How does a binder grip a surface where charged side chains, hydrophobic side chains and exposed backbone lie side by side? Covering the hydrophobic parts is favorable, but each polar group that loses its water needs a new partner. That is the problem posed by this site, formed by a helix and neighboring strands, on immunity protein 50 of a polymorphic toxin system from Chitinophaga.

The target sequence: MSKEIIDKINSITKGLHFFEFSVLSYKKGILEIAGSKDMIYYRNIKIIFRDVYAIIGTLEWKIIPDELCVDVIPYEDAKDLTSGYWFYSDLSVFKFNCDDTLPTYIIAKTIELEEQLLAQYELE

The starting binder, a nanobody: DVQLVESGGGLVQAGGSLRVSCAASGRTFSTHAMGWFRQAPGKEREFVAAITGLYGLTYYADSVKGRFTISRDSAKNTVYLQMNSLKPEDTAVYYCAAMSDRLISLLPRRDAYDYWGQGTQVTVSS

This is the structural model for those sequences.
Amino acid sequence: MSKEIIDKINSITKGLHFFEFSVLSYKKGILEIAGSKDMIYYRNIKIIFRDVYAIIGTLEWKIIPDELCVDVIPYEDAKDLTSGYWFYSDLSVFKFNCDDTLPTYIIAKTIELEEQLLAQYELE
Amino acid sequence: DVQLVESGGGLVQAGGSLRVSCAASGRTFSTHAMGWFRQAPGKEREFVAAITGLYGLTYYADSVKGRFTISRDSAKNTVYLQMNSLKPEDTAVYYCAAMSDRLISLLPRRDAYDYWGQGTQVTVSS
Repeated sequence: MSKEIIDKINSITKGLHFFEFSVLSYKKGILEIAGSKDMIYYRNIKIIFRDVYAIIGTLEWKIIPDELCVDVIPYEDAKDLTSGYWFYSDLSVFKFNCDDTLPTYIIAKTIELEEQLLAQYELE
Repeated sequence: DVQLVESGGGLVQAGGSLRVSCAASGRTFSTHAMGWFRQAPGKEREFVAAITGLYGLTYYADSVKGRFTISRDSAKNTVYLQMNSLKPEDTAVYYCAAMSDRLISLLPRRDAYDYWGQGTQVTVSS
């Protein structure tokens, strides 16, 4: 399921020159991230991570045009980030490629995607 | 007074193709996810395919990937299932369904669907 969700997120951002992500909330191991073509006016998707162990990076970022916006990294490739931590085998490292900054990593058990078309002022 | 009406079922030879359609009446489902489930005699109703309303994202059961294609025409409130390379194992009653929830992980879950059609029979002979 995680790979299919990642593929769907990447399909939504494919071909876009601009798309922005912002952390909405973290509560009881659940992290919600908004994605939008125009964060002032809209929210296009919500990404939901469950059983979140760590967030490494920024709370807002933009896609890199013509690159995948998110991927799952093999455990071997994440050692620089995870050195000194214990992980259960059911955690994944989700990497967001970020324009003009270092990548943002979410270490969690699952990723989910919710489609949205809400005016930003309706979210408050 | 919301109805989903399937059509296009019938008898087809193994290796053949068939297209089933689902028309929604009483309401517009342009923002709702639409799905196809099937039930063979003596078996549980199983997920086949779904398409989301907002971005047209598709999801398929492993048993039909590469052979079936789901699509929708939002102007007609209609969803289609193009079934190619049909096998006798595809013989079932095919049900159209719709849900208001937009969470992608729910697409294969039967209990997430709020509306159901009465089904159309697809029979694949060898």

Structures and outcomes alike are computed, not measured, with each effect judged by comparing predicted interfaces. Residues are numbered sequentially along each chain, without an antibody scheme.

The nanobody approaches with CDR2 and CDR3. Each round mutates the running best, which is initially the starting design.

## Round 1: L103F/S105L

The CDR3 pair L103F/S105L scores below the starting design. Binder Leu103 originally rests against target Glu114, while Ser105 only grazes target Glu112. The variant cannot be placed reliably, so its contacts are unknown. Extra hydrophobic bulk may be a poor match for this acidic stretch of strand.

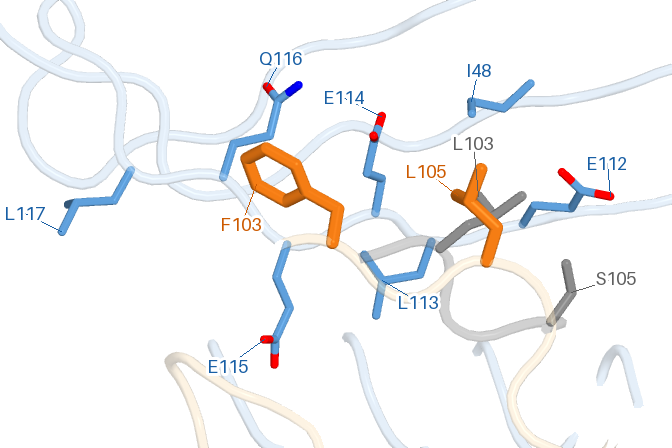
L103F/S105L laid onto the earlier pose, with old side chains gray, new ones orange, and target residues, including Glu112 and Glu114, blue. Throughout, dashed lines are the polar contacts of just the one model drawn; the text goes by what most predictions agree on, which may be fewer bonds.

## Round 2: I104M

I104M makes the nanobody far less likely to bind, by the model. Binder Ile104 forms a backbone hydrogen bond with target Leu113 and sets its side chain among target Ile5, Leu113 and Glu115. With methionine, no dependable pose emerges. Isoleucine branches at its beta carbon and favors an extended backbone, which a longer, flexible side chain may support less well.

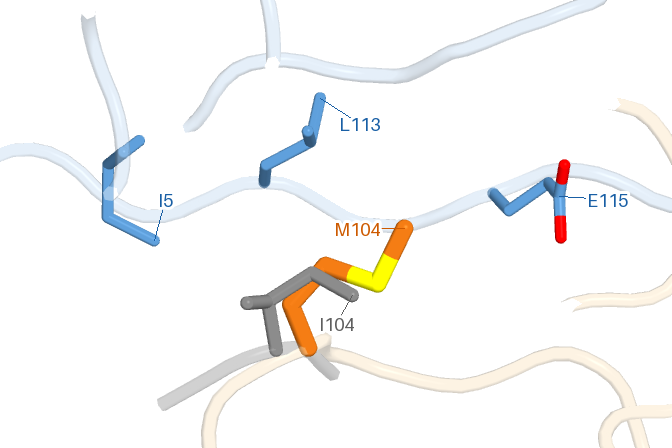
I104M with target Ile5, Leu113 and Glu115.

## Round 3: Y55F/I104V

Y55F/I104V is expected to help, and it becomes the running best. In CDR2, Tyr55 hydrogen-bonds to target Asn44. Phe55 gives up that bonding but stays against target Asn44 and Glu115, and now also meets Ile12, Arg43 and Ile45. Without its hydroxyl, the ring plausibly settles more easily beside the isoleucines. Binder Leu54 also gains contact with target Arg43.

In CDR3, the smaller Val104 loses touch with target Glu115 but keeps Ile5, Leu113 and the backbone bond. The mutations arrive together, so neither can claim the gain alone.

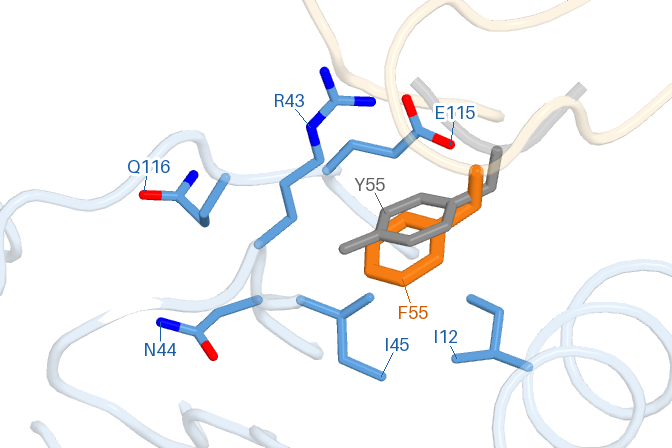
Y55F with target Ile12, Arg43, Asn44, Ile45 and Glu115.

## Round 4: D101N/R102T

With D101N/R102T, the design scores far below the running best. Binder Asp101 lies near target Glu114, so a neutral amide should in principle ease repulsion. Binder Arg102, however, pairs its backbone with that of target Glu115, and threonine may disturb the arrangement. The variant's placement is too uncertain to show which mutation does the damage.

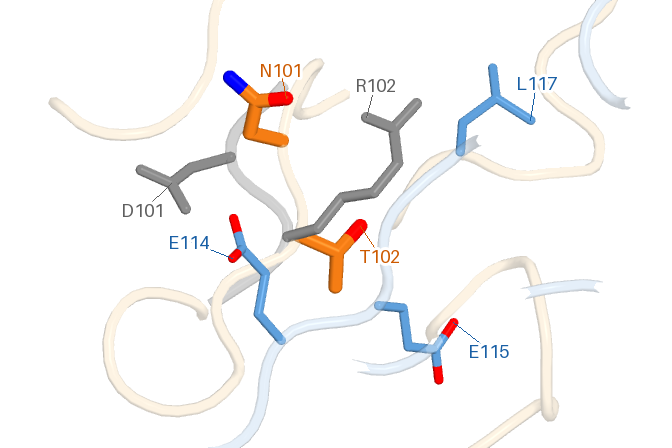
D101N/R102T with target Glu114, Glu115 and Leu117.

## Round 5: G53A/L54F/Y59S

G53A/L54F/Y59S, all in CDR2, is expected to hurt badly. Beforehand, binder Gly53 brushes target Arg43 and Glu115, Leu54 lies across target Arg43 and Glu115 through Leu117, and Tyr59 leans on Glu4 and Lys8 of the target helix. Afterward, the model finds no convincing complex. Glycine permits turns that alanine resists, so loop strain is one possible cause among several.

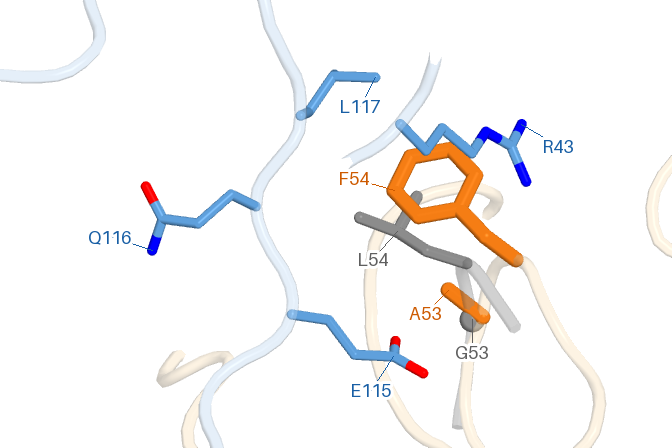
G53A/L54F laid onto the earlier pose, near target Arg43, Glu115, Gln116 and Leu117.

## Round 6: F55Y/L57V

The F55Y/L57V variant is much less likely to bind, by the model. Binder Phe55 and Leu57 both touch target Ile12. Restoring the hydroxyl and shortening the leucine could spoil this hydrophobic cluster, though there is no trustworthy pose to check. The starting design accommodates Tyr55, so tyrosine alone need not explain so large a loss.

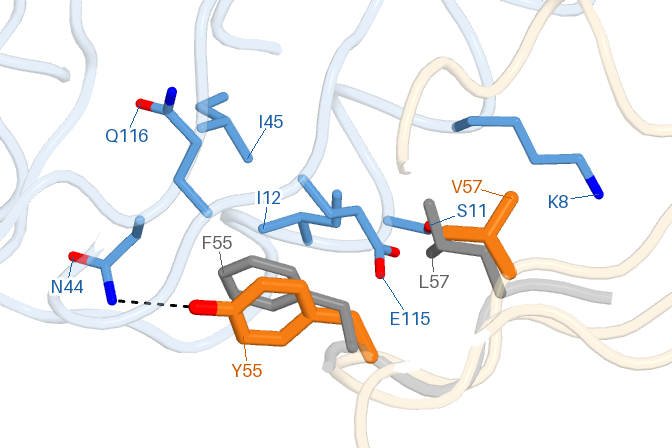
F55Y/L57V with target Lys8, Ile12, Asn44 and Ile45.

## Round 7: L54F

On its own, L54F scores below the running best. Binder Phe54 keeps the backbone hydrogen bond to target Glu115 and the contact with Arg43, but loses leucine's close fit against target Glu115, Gln116 and Leu117. A flat, rigid ring seems to follow this surface less well than a branched aliphatic chain.

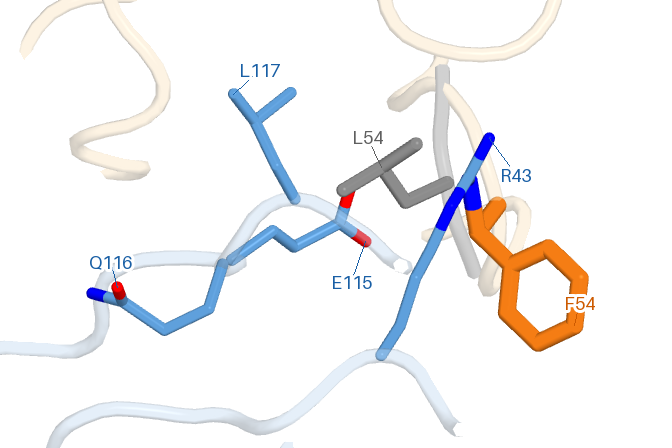
L54F with target Arg43, Glu115, Gln116 and Leu117.

## Round 8: R102H

R102H is expected to hurt severely. Binder Arg102 lies along target Glu115 and bonds to it backbone to backbone, whereas the histidine variant has no well-defined pose. Histidine offers the same backbone groups, so the side chain evidently matters. Arginine's reach and positive charge probably suit these acidic surroundings better than a short, mostly neutral ring.

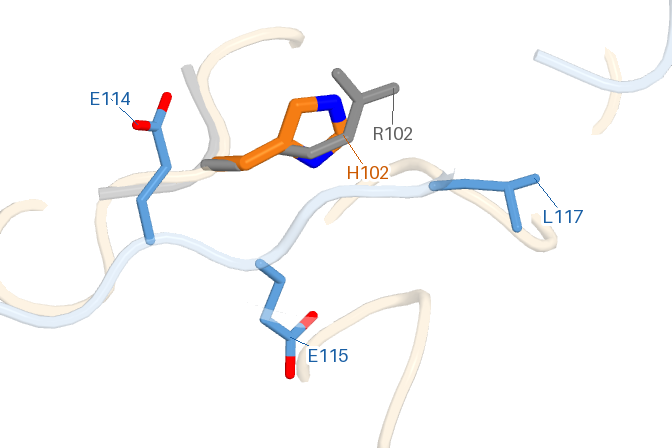
R102H with target Glu114, Glu115 and Leu117.

## Round 9: L103I/S105T

L103I/S105T scores far below the running best. Binder Leu103 spans target Glu112 and Glu114, and Ser105 sits just within reach of target Glu112 and Leu113. Both replacements add a branch next to the backbone, which might crowd the pairing of binder Val104 between them. With the new contacts unresolved, that remains a guess.

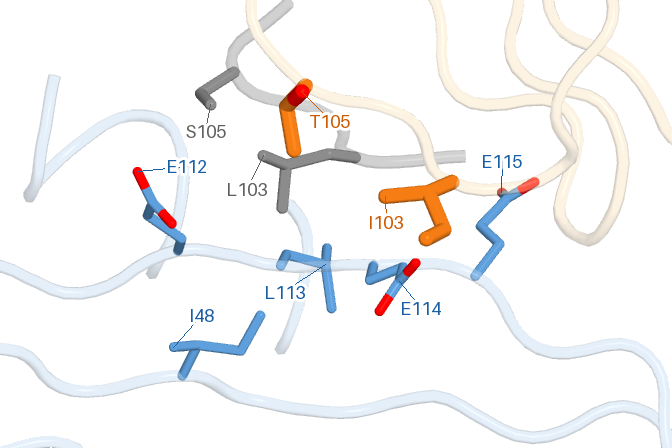
L103I/S105T laid onto the earlier pose, beside target Glu112, Leu113 and Glu114.

## Round 10: T52H/L54Y/S105R

By the model, T52H/L54Y/S105R leaves the nanobody far less likely to bind. It removes the binder's Thr52, which hydrogen-bonds to target Glu115, and swaps the well-fitted Leu54 for a ring. Arginine at binder position 105 could attract target Glu112, yet no reliable complex is predicted. The larger side chains may simply demand too much room.

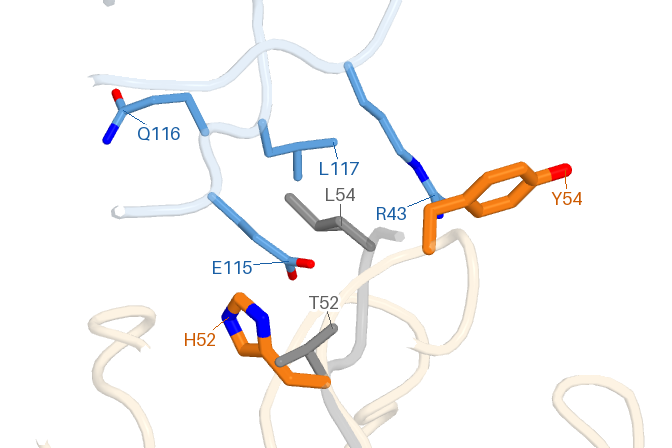
T52H/L54Y laid onto the earlier pose, near target Arg43, Glu115 and Leu117.

## Round 11: L54F/F55L/Y59Q

L54F/F55L/Y59Q is expected to hurt greatly. The binder loses the Phe55 ring from beside target Ile12 and Ile45, and the Tyr59 ring from beside target Glu4 and Lys8. Where the replacements sit is unclear. L54F alone costs less, which suggests that one or both of the other mutations add to the harm.

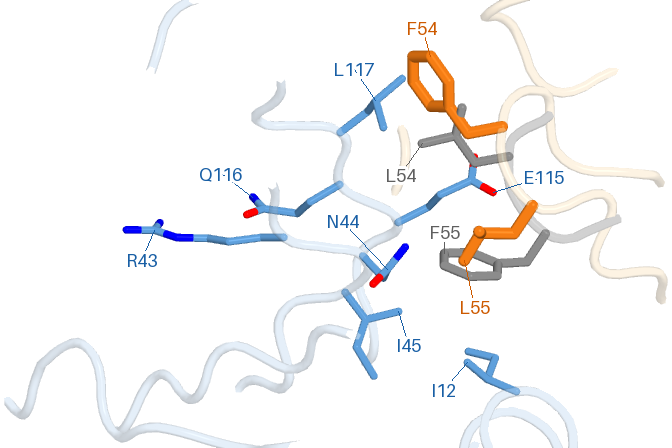
L54F/F55L with target Ile12, Arg43, Ile45 and Glu115.

## Round 12: L54F/Y59S/S105N

L54F/Y59S/S105N scores above the round 3 design and replaces it as the running best. Where binder Ser105 hardly reaches the target, Asn105 hydrogen-bonds to the backbone of target Ile111 and Leu113 and nestles against Ile5 and Glu112. An amide can both donate and accept hydrogen bonds, which suits an exposed strand edge. Binder Val104 also picks up target Lys8, and Asp101 is no longer close to target Glu114.

CDR2 gives up ground. Binder Phe54 touches target Glu115 and Leu117 but not Gln116, both it and Phe55 lose target Arg43, and Ser59 only skims target Lys8. Asn105 is therefore the likeliest source of the gain, although no variant isolates it.

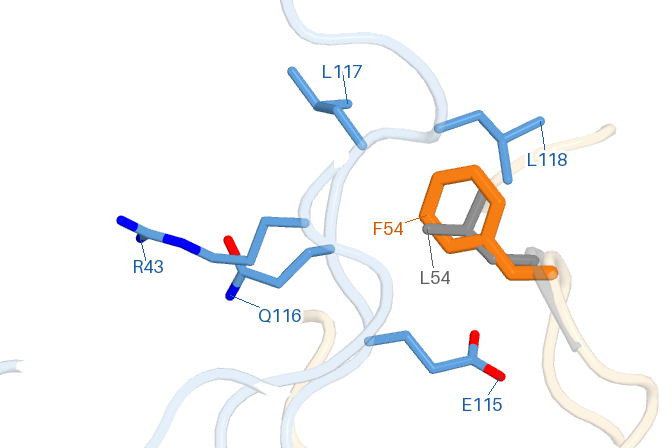
L54F with target Arg43 and Glu115 through Leu118.

## Round 13: F54I/F55L/L57P

With F54I/F55L/L57P, binding becomes far less likely, by the model. Binder Phe54 normally covers target Leu117, Phe55 reaches target Ile12 and Ile45, and Leu57 meets target Lys8 and Ile12. The variant has no settled position. All the replacements are nonpolar, so shape is the probable issue, and proline also restricts the loop's backbone.

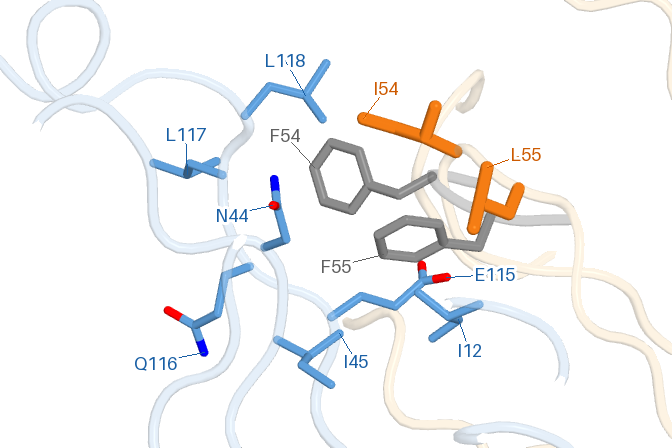
F54I/F55L laid onto the earlier pose, near target Ile12, Ile45, Glu115 and Leu117.

## Round 14: T52Y/G53Y/F54N

T52Y/G53Y/F54N falls far below the running best. These binder positions gather around target Glu115, with Thr52 and the backbone of Phe54 supplying hydrogen bonds. Tyrosines in place of small residues could overfill the turn, and asparagine offers little to target Leu117. The prediction is too unsure to separate these possibilities.

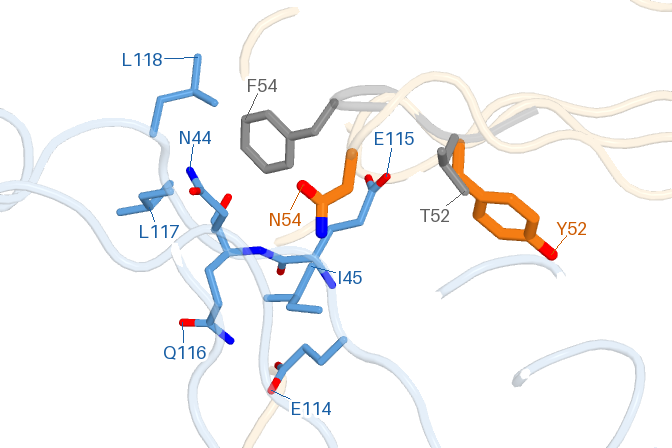
T52Y/F54N laid onto the earlier pose, near target Asn44, Glu115 and Leu117.

## Round 15: G56Y/V104T

G56Y/V104T is expected to do substantial harm. Binder Gly56 makes only glancing contact with target Glu115, but may give CDR2 the freedom to turn. Binder Val104 sits against target Lys8 and Leu113, and threonine, though similar in shape, would bring a hydroxyl to that leucine. Either change could explain why no credible pose is found.

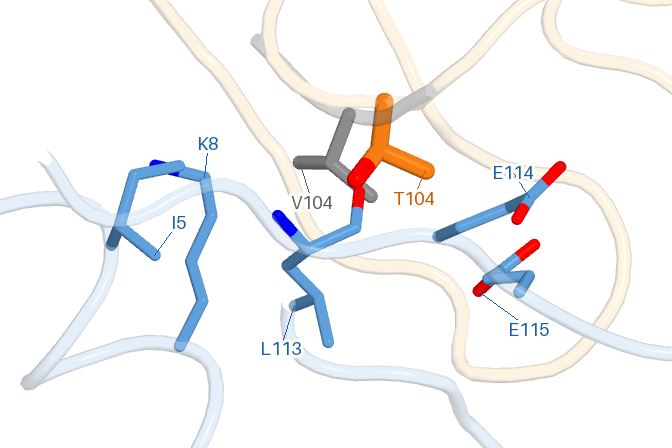
V104T laid onto the earlier pose, beside target Ile5, Lys8 and Leu113.

## Round 16: R102I/N105Q

The model rates R102I/N105Q as much less likely to bind. Both original binder residues hydrogen-bond to target backbone, Arg102 at Glu115 and Asn105 at Ile111 and Leu113. Isoleucine removes arginine's charge and length, while glutamine's extra methylene may push the amide out of register. Neither idea can be checked, because the variant does not dock convincingly.

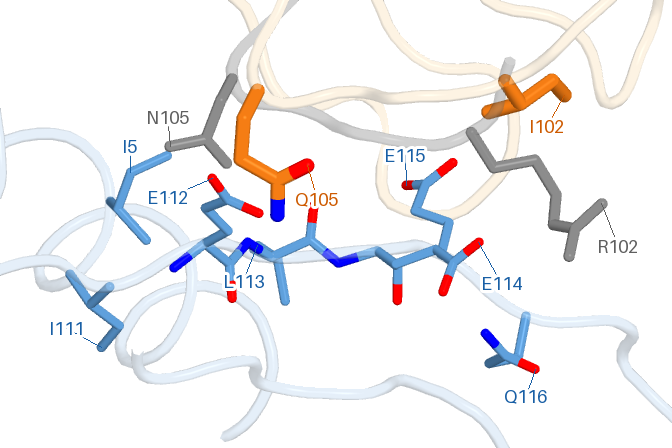
R102I/N105Q laid onto the earlier pose, along target Ile111 through Gln116.

## Round 17: F54L

F54L scores above the running best and is kept. Back in place, binder Leu54 regains contact with target Arg43 and Gln116, retains Glu115 and Leu117, and adds a backbone hydrogen bond to Arg43. Binder Phe55 also recovers target Arg43, and Arg102 forms a salt bridge with target Glu122. The gain comes even though binder Asp101 again lies near target Glu114. Together with round 7, this favors leucine over phenylalanine in two different backgrounds.

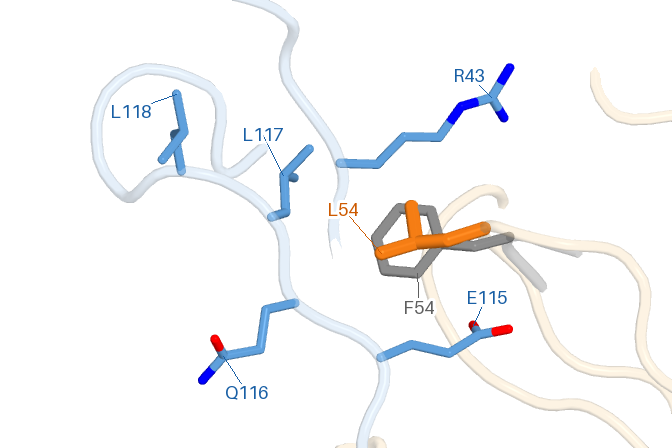
F54L with target Arg43, Glu115, Gln116 and Leu117.

## What the target wants

The round 17 design is the best overall. It carries Y55F/Y59S/I104V/S105N, has a confidently predicted interface, and is far more likely to bind than the starting design, by the model.

Its sequence: DVQLVESGGGLVQAGGSLRVSCAASGRTFSTHAMGWFRQAPGKEREFVAAITGLFGLTSYADSVKGRFTISRDSAKNTVYLQMNSLKPEDTAVYYCAAMSDRLVNLLPRRDAYDYWGQGTQVTVSS

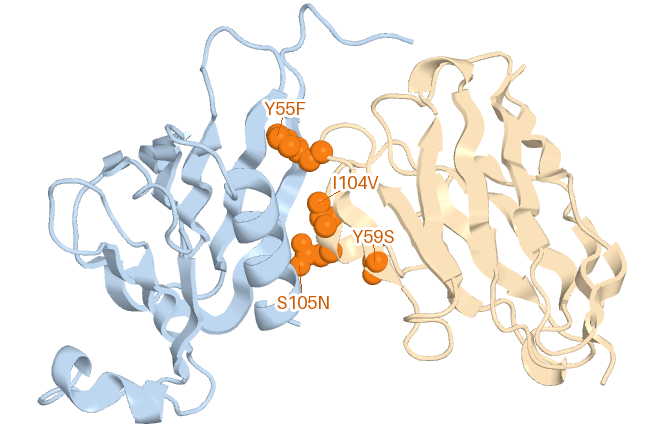
The whole final complex, with the target pale blue, the binder pale orange, and side chains that differ from the start as orange spheres.

The predictions favor a binder that satisfies the target strand from Ile111 to Glu115 with hydrogen bonds and covers the adjacent hydrophobic surface with closely fitted side chains. In CDR3, that means a long, positive arginine at 102, leucine at 103, a compact, branched hydrophobe such as valine at 104, and probably asparagine's short amide at 105.

In CDR2, they favor a small hydrogen-bonding threonine at 52 for target Glu115, leucine at 54 between target Arg43 and Leu117, and phenylalanine at 55 with leucine at 57 over target Ile12. Binder position 59 can do without its ring, at least alongside Asn105.

The clearest things to avoid in the binder are phenylalanine at 54, histidine at 102 and methionine at 104, each expected to hurt on its own. Combined mutations argue more tentatively against replacing the glycines at 53 and 56, enlarging 52 or making 104 polar. At this site, even chemically similar substitutions can be costly in the model, so shape deserves as much attention as polarity.